A nanobody against a Bro-N domain-containing protein

The binder covers a patch of β-strands and an adjoining helix on the Bro-N domain-containing protein of Desulfovibrio sp. An276. The strands display arginines alongside a tyrosine, an isoleucine and a threonine, while the helix offers exposed backbone. All structures and binding effects described here are model predictions and should not be taken as experimental findings.

Target: MLAETVFTDDKQRKVRVFREDNLLLFVARDILSSLDFSQKAINNIGKSFSSVPEEWKRYRIIPTNSGRQTALLVSEAGMFYFLFRSNKPKALGFSKWVAHQVTHYTGADTSNGD

Starting nanobody: QVKLQESGGGLVQPGGSLRLSCASSVPVSSLASIGWYRQAPGKQRELVAGIDKDRETEYADSVKGRFTISRDDAKNTVFLQMNSLTTEDTAVYYCNAALVIGGKLYNYWGQGTQVTVSS

A model of the two together, with the target as the first chain:
Amino acid sequence: MLAETVFTDDKQRKVRVFREDNLLLFVARDILSSLDFSQKAINNIGKSFSSVPEEWKRYRIIPTNSGRQTALLVSEAGMFYFLFRSNKPKALGFSKWVAHQVTHYTGADTSNGD
Amino acid sequence: QVKLQESGGGLVQPGGSLRLSCASSVPVSSLASIGWYRQAPGKQRELVAGIDKDRETEYADSVKGRFTISRDDAKNTVFLQMNSLTTEDTAVYYCNAALVIGGKLYNYWGQGTQVTVSS
């Protein structure tokens, strides 16, 4: 994990994003927090994402405010798969916001000549 | 339950080397991550080095280039090779393992092994 980016919107949602090779990996806890999931669901993070295929999920040691800790990350595919199956009222707005952020991030990355 | 047993600590002079071992009661390949934290007196416990199920590694900035973590699935053991030790490396070193059970992530800790770097 060489880079961290934080997607922030005007509603103060924050989703930490890491790049691993050609993949963007999203902190699963931040997705649940942005959708107002309960603390119990956040504490049971693997179960909350159990329907997401394993190929789209990773446990990685990442920096946090409390030091480096193991956390669940999901790929773009894993995140959108989770959101499309969600009945949360905020899921559509969140999906649009993150898709917009990814488009801008990828476009800026391309212009930097990777 | 994951039981972790550290070994390899001790007293060493600055510039010396030590190799820590952490034996796990469960297959290390089944853990989400396993690695080493350290705590010096009066300081918070900090990550030293970790390795996850996919063998991706993470190091504290202060140890990069001097310490190497490795995982031996056949021995159910993780190793920390510590080279070019300084007095700032003096601490109790704890093995930590993260395991996912029923969707929850649990952390297990060893009892710690003392590393003392002193002339």

Numbering is sequential along each chain, with no antibody scheme. At the outset, the binder's Asp52 and Asp54 form salt bridges with target Arg60, and its Glu58 and Asp61 with target Arg68. Binder Ala32, Val100 and Leu105 gather around target Tyr59, Ser33 hydrogen-bonds to target Thr70, and Gly103 pairs backbone to backbone with target Gly46. Each trial mutates the best design so far, the incumbent, and is compared with it.

In the first trial, the predicted grip of the E56Q/E58V/V100I/L105I variant neither tightens nor loosens appreciably. In CDR2, Gln56 removes a negative charge near target Glu20, but Val58 gives up the salt bridge to target Arg68. In CDR3, Ile100 still rests on target Tyr59, and Ile105 trades target Thr70 for Ile45. Gains and losses may cancel, and the starting design remains the incumbent.

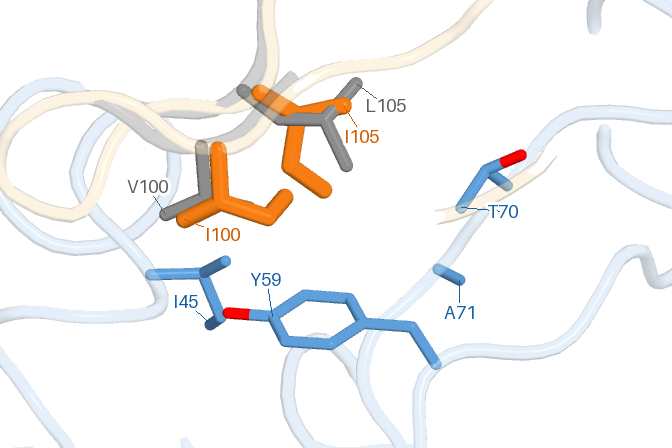
L105I and V100I near target Ile45, Tyr59 and Thr70, with old side chains gray, new ones orange and target residues blue. Only one of the repeated predictions is pictured each time, with dashes for its possible hydrogen bonds; the text counts only contacts that most of the models share.

With A32P/V100L, the binder may well bind far less avidly, according to the model. Both original residues, in CDR1 and CDR3 respectively, lie against target Tyr59. Proline could distort CDR1, but the variant has no reliable placement, so neither mutation can be singled out.

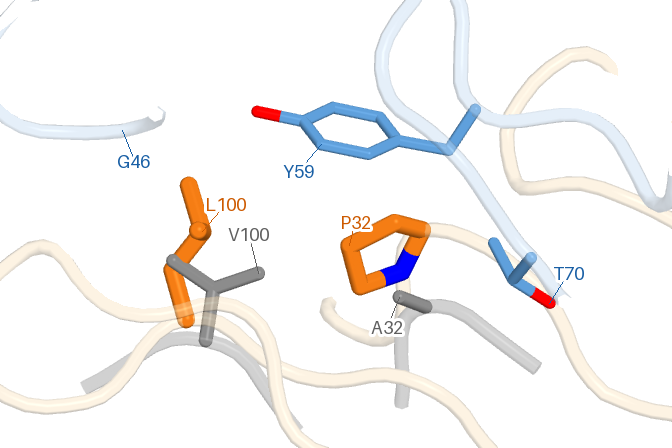
V100L and A32P beside target Gly46, Tyr59 and Thr70.

Incorporating A32Y/D52E/V100F/K104H is expected to reduce affinity sharply. It puts aromatic rings where small side chains met target Tyr59, lengthens an acid paired with target Arg60, and replaces the lysine lying on target Asn44. Crowding is plausible, though the docking is too uncertain to show it.

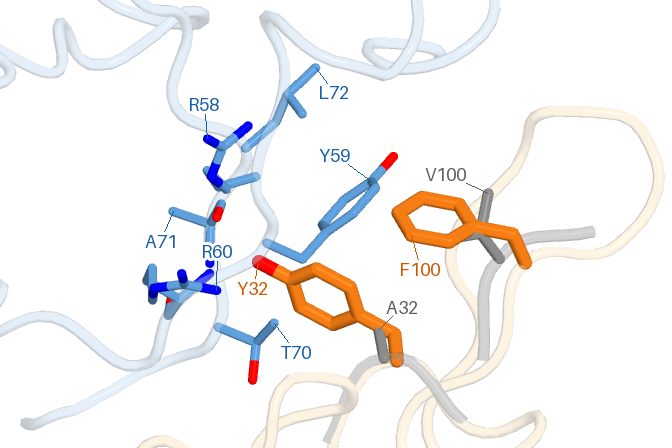
A32Y and V100F, laid onto the incumbent's pose, near target Tyr59, Arg60 and Thr70.

The binder is next altered by G50A/Y59K/G103P/K104A, and its modelled grip is greatly loosened, with no dependable pose. The binder's Gly50 and its own Tyr59, both in CDR2, only grazed the target. Proline at 103 lacks an amide hydrogen and restricts the backbone, which could upset the pairing with target Gly46, while Ala104 offers target Asn44 less surface.

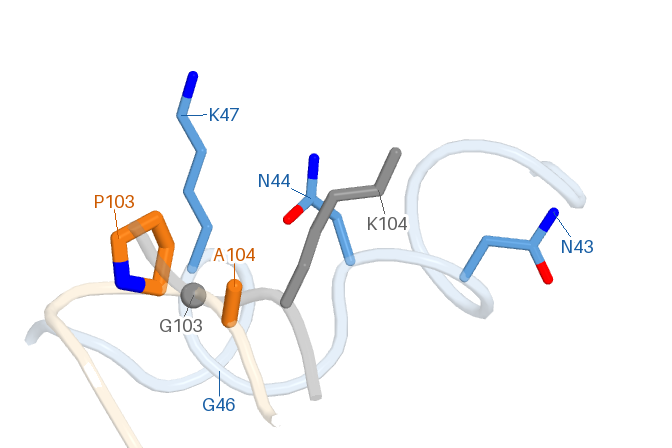
G103P and K104A by target Asn43, Asn44, Gly46 and Lys47.

The model estimates that D54S/Y59F/V100A/G103N greatly diminishes binding. Ser54 cannot make a salt bridge with target Arg60, Ala100 has less to lay against target Tyr59, and the flexible glycine facing the helix is gone. Without a credible complex, these remain candidate explanations.

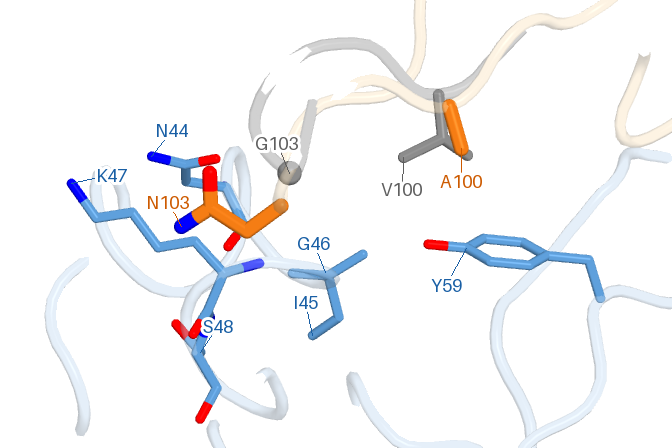
G103N and V100A, superimposed on the incumbent's pose, near target Gly46, Lys47 and Tyr59.

In the G50K/I51P/Y59F/G103D variant, the predicted hold is much weaker, and the binder finds no convincing position. Binder Gly50 and Ile51 merely brushed target Ile61, but a long charged side chain followed by a proline could disturb their strand. Gly103 is again replaced, this time by an acid.

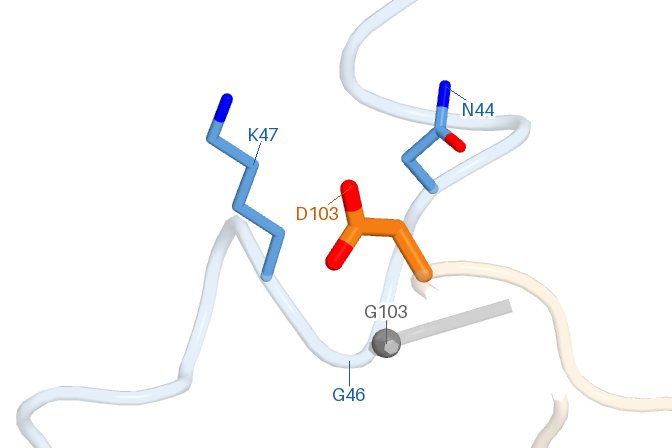
G103D alongside target Asn44, Gly46 and Lys47.

The computed grip of the G50R/G103P variant loosens drastically, leaving its placement unresolved. Arginine adds bulk and positive charge next to target Ile61, on an already basic surface, and proline constrains the backbone that met target Gly46. Either could be responsible.

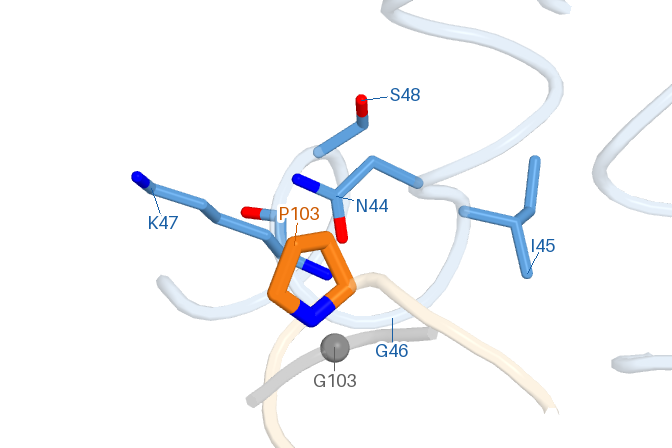
G103P, overlaid on the incumbent's pose, near target Ile45, Gly46 and Lys47.

With D52N/Y59Q, the binder is predicted to bind far less avidly. Asn52 keeps the shape of aspartate but loses the charge that paired with target Arg60. The binder's Tyr59 hardly reached target Arg68, though it may support CDR2. No trustworthy pose emerges to separate these effects, and the starting design still stands.

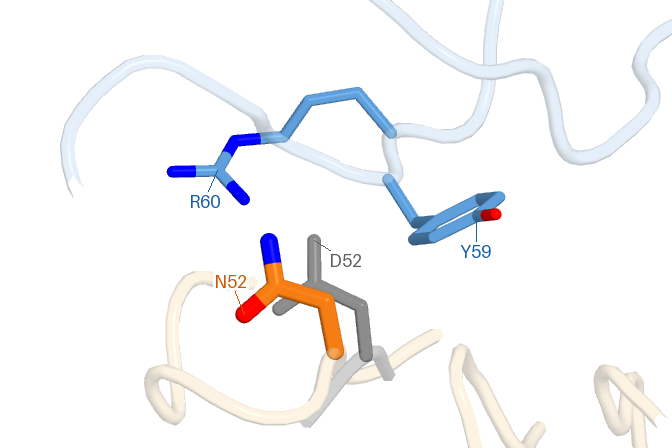
D52N next to target Tyr59 and Arg60.

Incorporating D52F/E58Q/G102L/K104N is expected to boost affinity. Phe52 exchanges the salt bridge for packing across target Tyr59, Arg60 and Ile61, a good setting for a ring, since an arginine offers a flat guanidinium and an aliphatic stem as well as charge. Gln58 gives up target Arg68 and hydrogen-bonds to the backbone of target Ile61.

Leu102 is as peripheral as the glycine it replaces, and Asn104 stays on target Asn44. Binder Leu47 now reaches target Ile61 as Ser33 leaves it, and Glu56 no longer sits close to target Glu20. The changes at 52 and 58 look the likeliest contributors, although neither is tested alone. This variant becomes the incumbent.

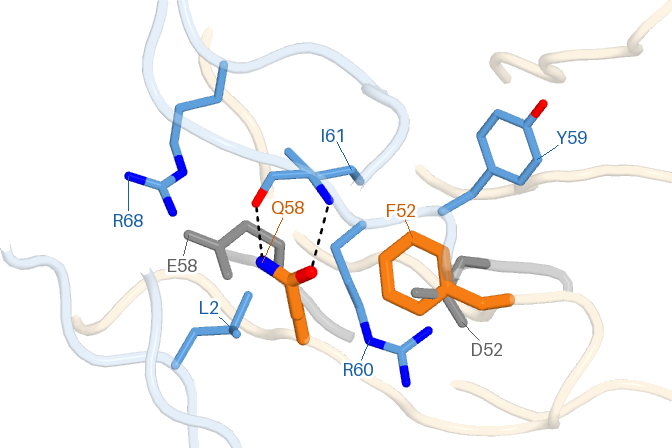
E58Q and D52F against target Tyr59, Arg60, Ile61 and Arg68.

The new incumbent is altered by E56V/V100L, and its predicted grip tightens. Val56 lies against target Arg60 as the glutamate did, but with a nonpolar side chain. Leu100 moves from target Tyr59 to Gly46, where the absence of a side chain lets it approach the helix closely. Binder Gly103 gains a backbone hydrogen bond to target Ile45, while Leu105 leaves target Tyr59.

CDR3 seems to settle toward the helix, though the credit belongs to the pair. V100L also appeared in the second trial, so its companions evidently matter. Both mutations are carried forward in the next incumbent.

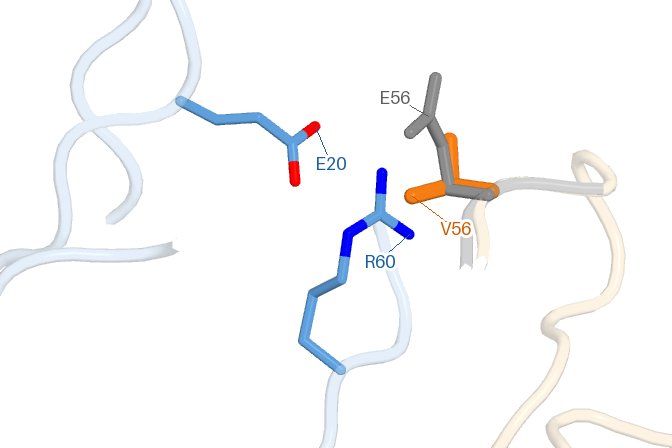
E56V with target Glu20 and Arg60.

The model estimates that A32P/K53R/V56G/L100V diminishes binding. Gly56 loses hold of target Arg60, and Val100 withdraws from target Gly46 and only skims Tyr59. Pro32 keeps its contact with that tyrosine, and Arg53 scarcely reaches the target. Lost packing at 56 and 100 is a reasonable reading.

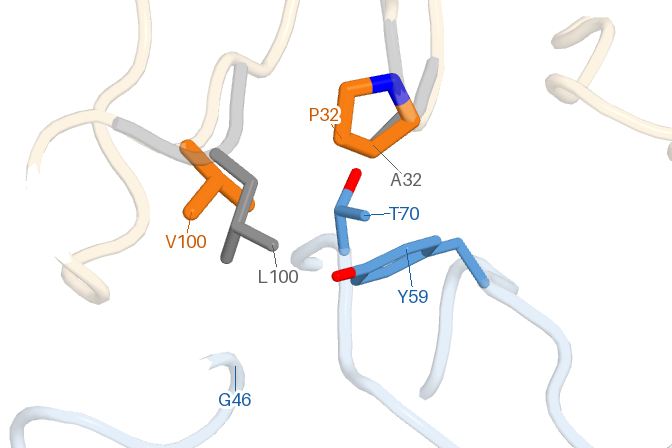
A32P and L100V near target Gly46, Tyr59 and Thr70.

In the S33G/F52I/Y59F/G103N variant, the modelled hold is far weaker. Gly33 has no hydroxyl to offer target Thr70, Ile52 lacks the ring that spanned target Tyr59 through Ile61, and Asn103 may hinder the backbone pairing. With no secure pose, the loss cannot be apportioned.

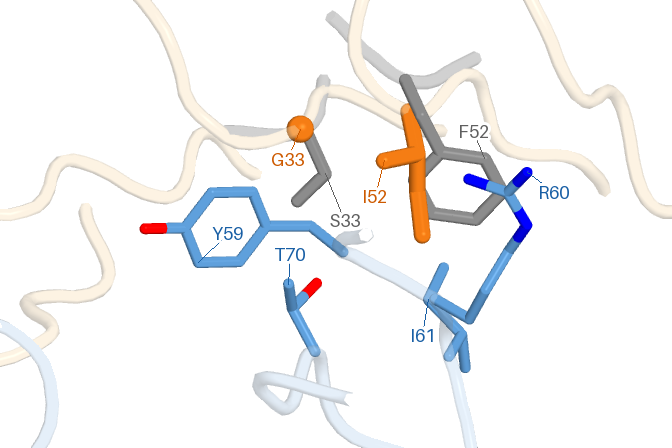
F52I and S33G, laid onto the incumbent's pose, by target Tyr59, Arg60, Ile61 and Thr70.

The predicted grip of the A32K/S33F/F52K/L100R variant loosens severely, and its docking is unreliable. Positive charges replace nonpolar contacts on a basic target, with Lys52 in the position facing target Arg60, while a bulky ring replaces the serine at target Thr70. Repulsion and crowding could both contribute.

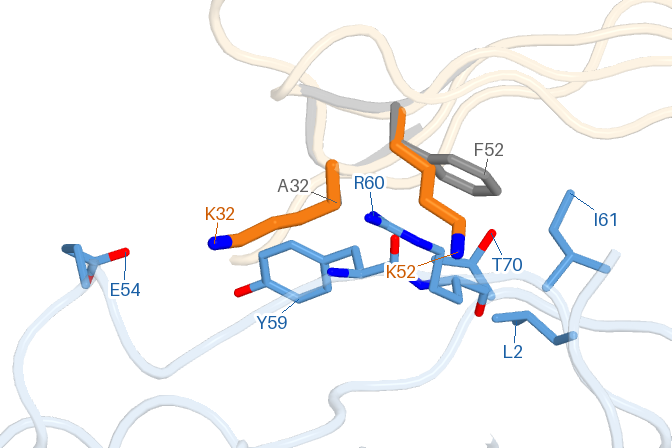
F52K and A32K, superimposed on the incumbent's pose, near target Tyr59, Arg60 and Ile61.

With S33Y/D54T, the model suggests the binder may well bind far less avidly. The incumbent's Asp54 forms salt bridges with target Arg58 and Arg60, which threonine cannot do, and tyrosine may be too large for the serine's place against target Thr70. The variant cannot be placed firmly enough to check either idea.

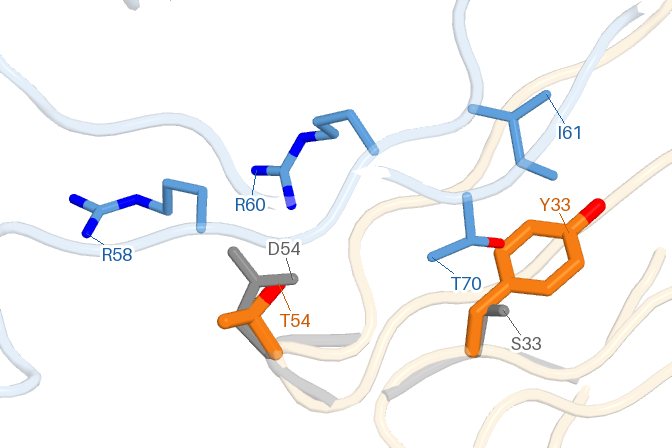
D54T and S33Y, overlaid on the incumbent's pose, near target Arg58, Arg60 and Thr70.

Incorporating F52D/Q58E/L99F/N104K is expected to reduce affinity steeply. The restored Asp52 and Glu58 regain their salt bridges to target Arg60 and Arg68, but the ring packing, Gln58's hydrogen bond and binder Leu47's contact with target Ile61 all vanish. Lys104 only grazes target Asn43 and Asn44, and Phe99 makes no lasting contact. This suggests that close packing and backbone bonding are worth more here than these exposed ion pairs, although Phe99 could also act indirectly.

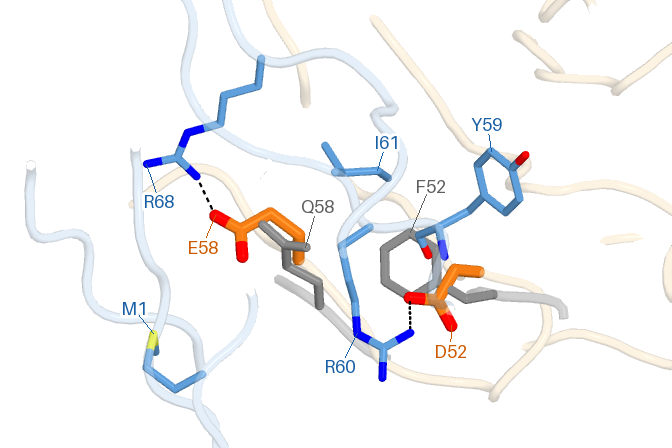
Q58E and F52D against target Tyr59, Arg60, Ile61 and Arg68.

The binder is altered by S29F/A32P, and its computed grip loosens. It docks differently, with Pro32 on target Phe80, whereas Ala32 lay on target Tyr59. Position 29 makes no stable contact before or after, so a reshaped CDR1 is a possible cause, but the contacts do not explain the move.

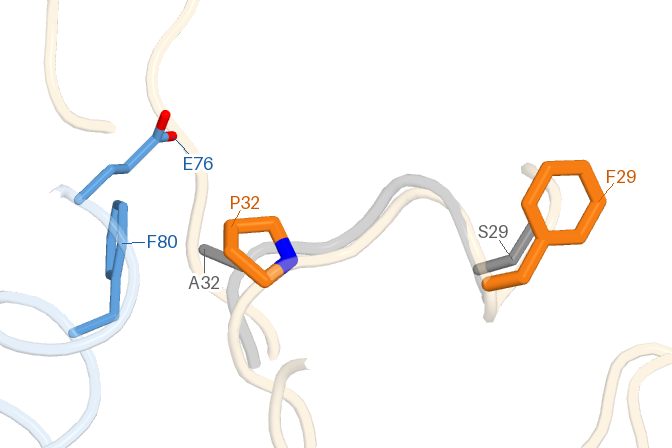
A32P and S29F near target Glu76 and Phe80, with the old binder laid onto the new pose.

The model estimates that Y59A/G103K diminishes binding. Lys103 preserves the backbone hydrogen bonds to target Ile45 and Gly46, so these do not strictly require glycine. It packs against target Asn44 and Lys47, but brings its charge close to that lysine, and binder Asn104 loses target Asn44. Repulsion may contribute, as may lost internal support from the binder's Tyr59, which had no steady contact with the target.

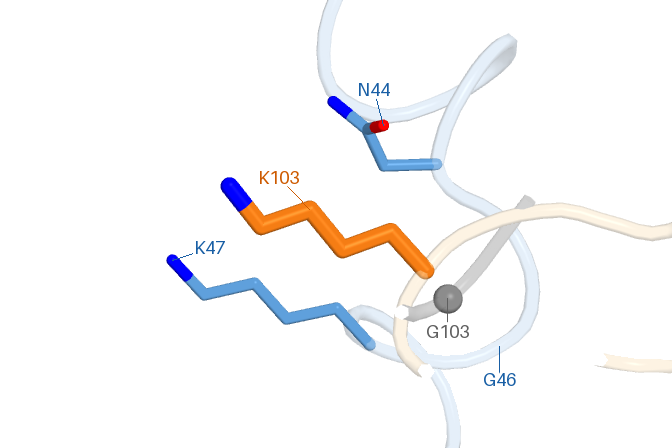
G103K beside target Asn44, Gly46 and Lys47.

In the G50I/F52S/D54S/G103K variant, the predicted hold is much weaker. The serines remove both the ring and the acid that engaged target Arg60, Ile50 adds bulk near target Ile61, and lysine again occupies 103. No clear pose survives to distinguish among these changes.

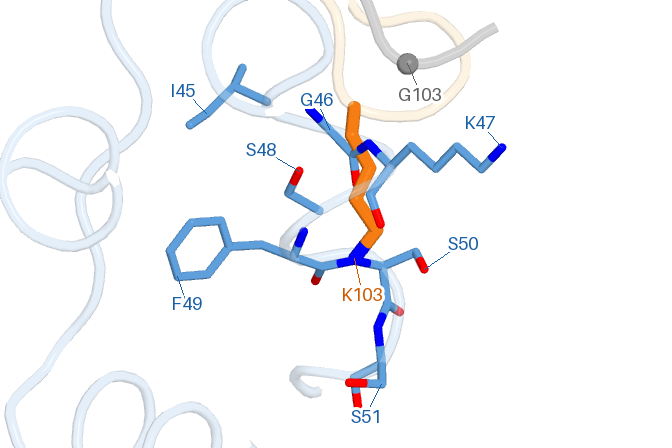
G103K, laid onto the incumbent's pose, near target Ile45, Gly46 and Lys47.

The best design overall comes from the tenth trial and carries D52F/E56V/E58Q/V100L/G102L/K104N. It is predicted to bind far better than the starting nanobody, and its interface is modelled with confidence.

Final nanobody: QVKLQESGGGLVQPGGSLRLSCASSVPVSSLASIGWYRQAPGKQRELVAGIFKDRVTQYADSVKGRFTISRDDAKNTVFLQMNSLTTEDTAVYYCNAALLILGNLYNYWGQGTQVTVSS

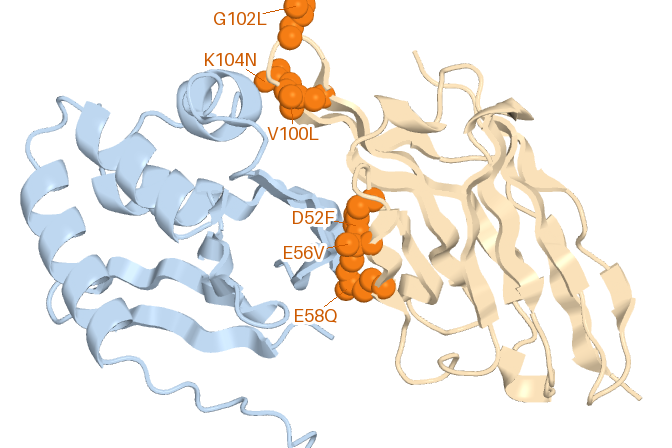
The whole final complex, with the target pale blue, the binder pale orange and side chains that differ from the start as orange spheres.

On the target's strands, the predictions favor an aromatic ring at binder position 52 across target Tyr59, Arg60 and Ile61, a compact nonpolar residue at 56, a neutral amide at 58 for the backbone of Ile61, and an acid at 54 for target Arg58 and Arg60. They favor keeping small Ala32 against target Tyr59 and Ser33 bonded to target Thr70, along with framework Tyr37 and Leu47 at target Arg68. At the helix, the preferred arrangement has binder Leu100 on target Gly46, Gly103 pairing with the backbone, and Asn104 on target Asn44.

The predictions disfavor added positive charge at the interface, proline at binder positions 32 or 103, bulk at 33 or 50, and replacing the binder's Tyr59. Because mutations always came in groups, these are tendencies of combinations. Broadly, the models favor meeting this basic surface with one well-placed acid, nonpolar packing and backbone hydrogen bonds over pairing every arginine with a charge.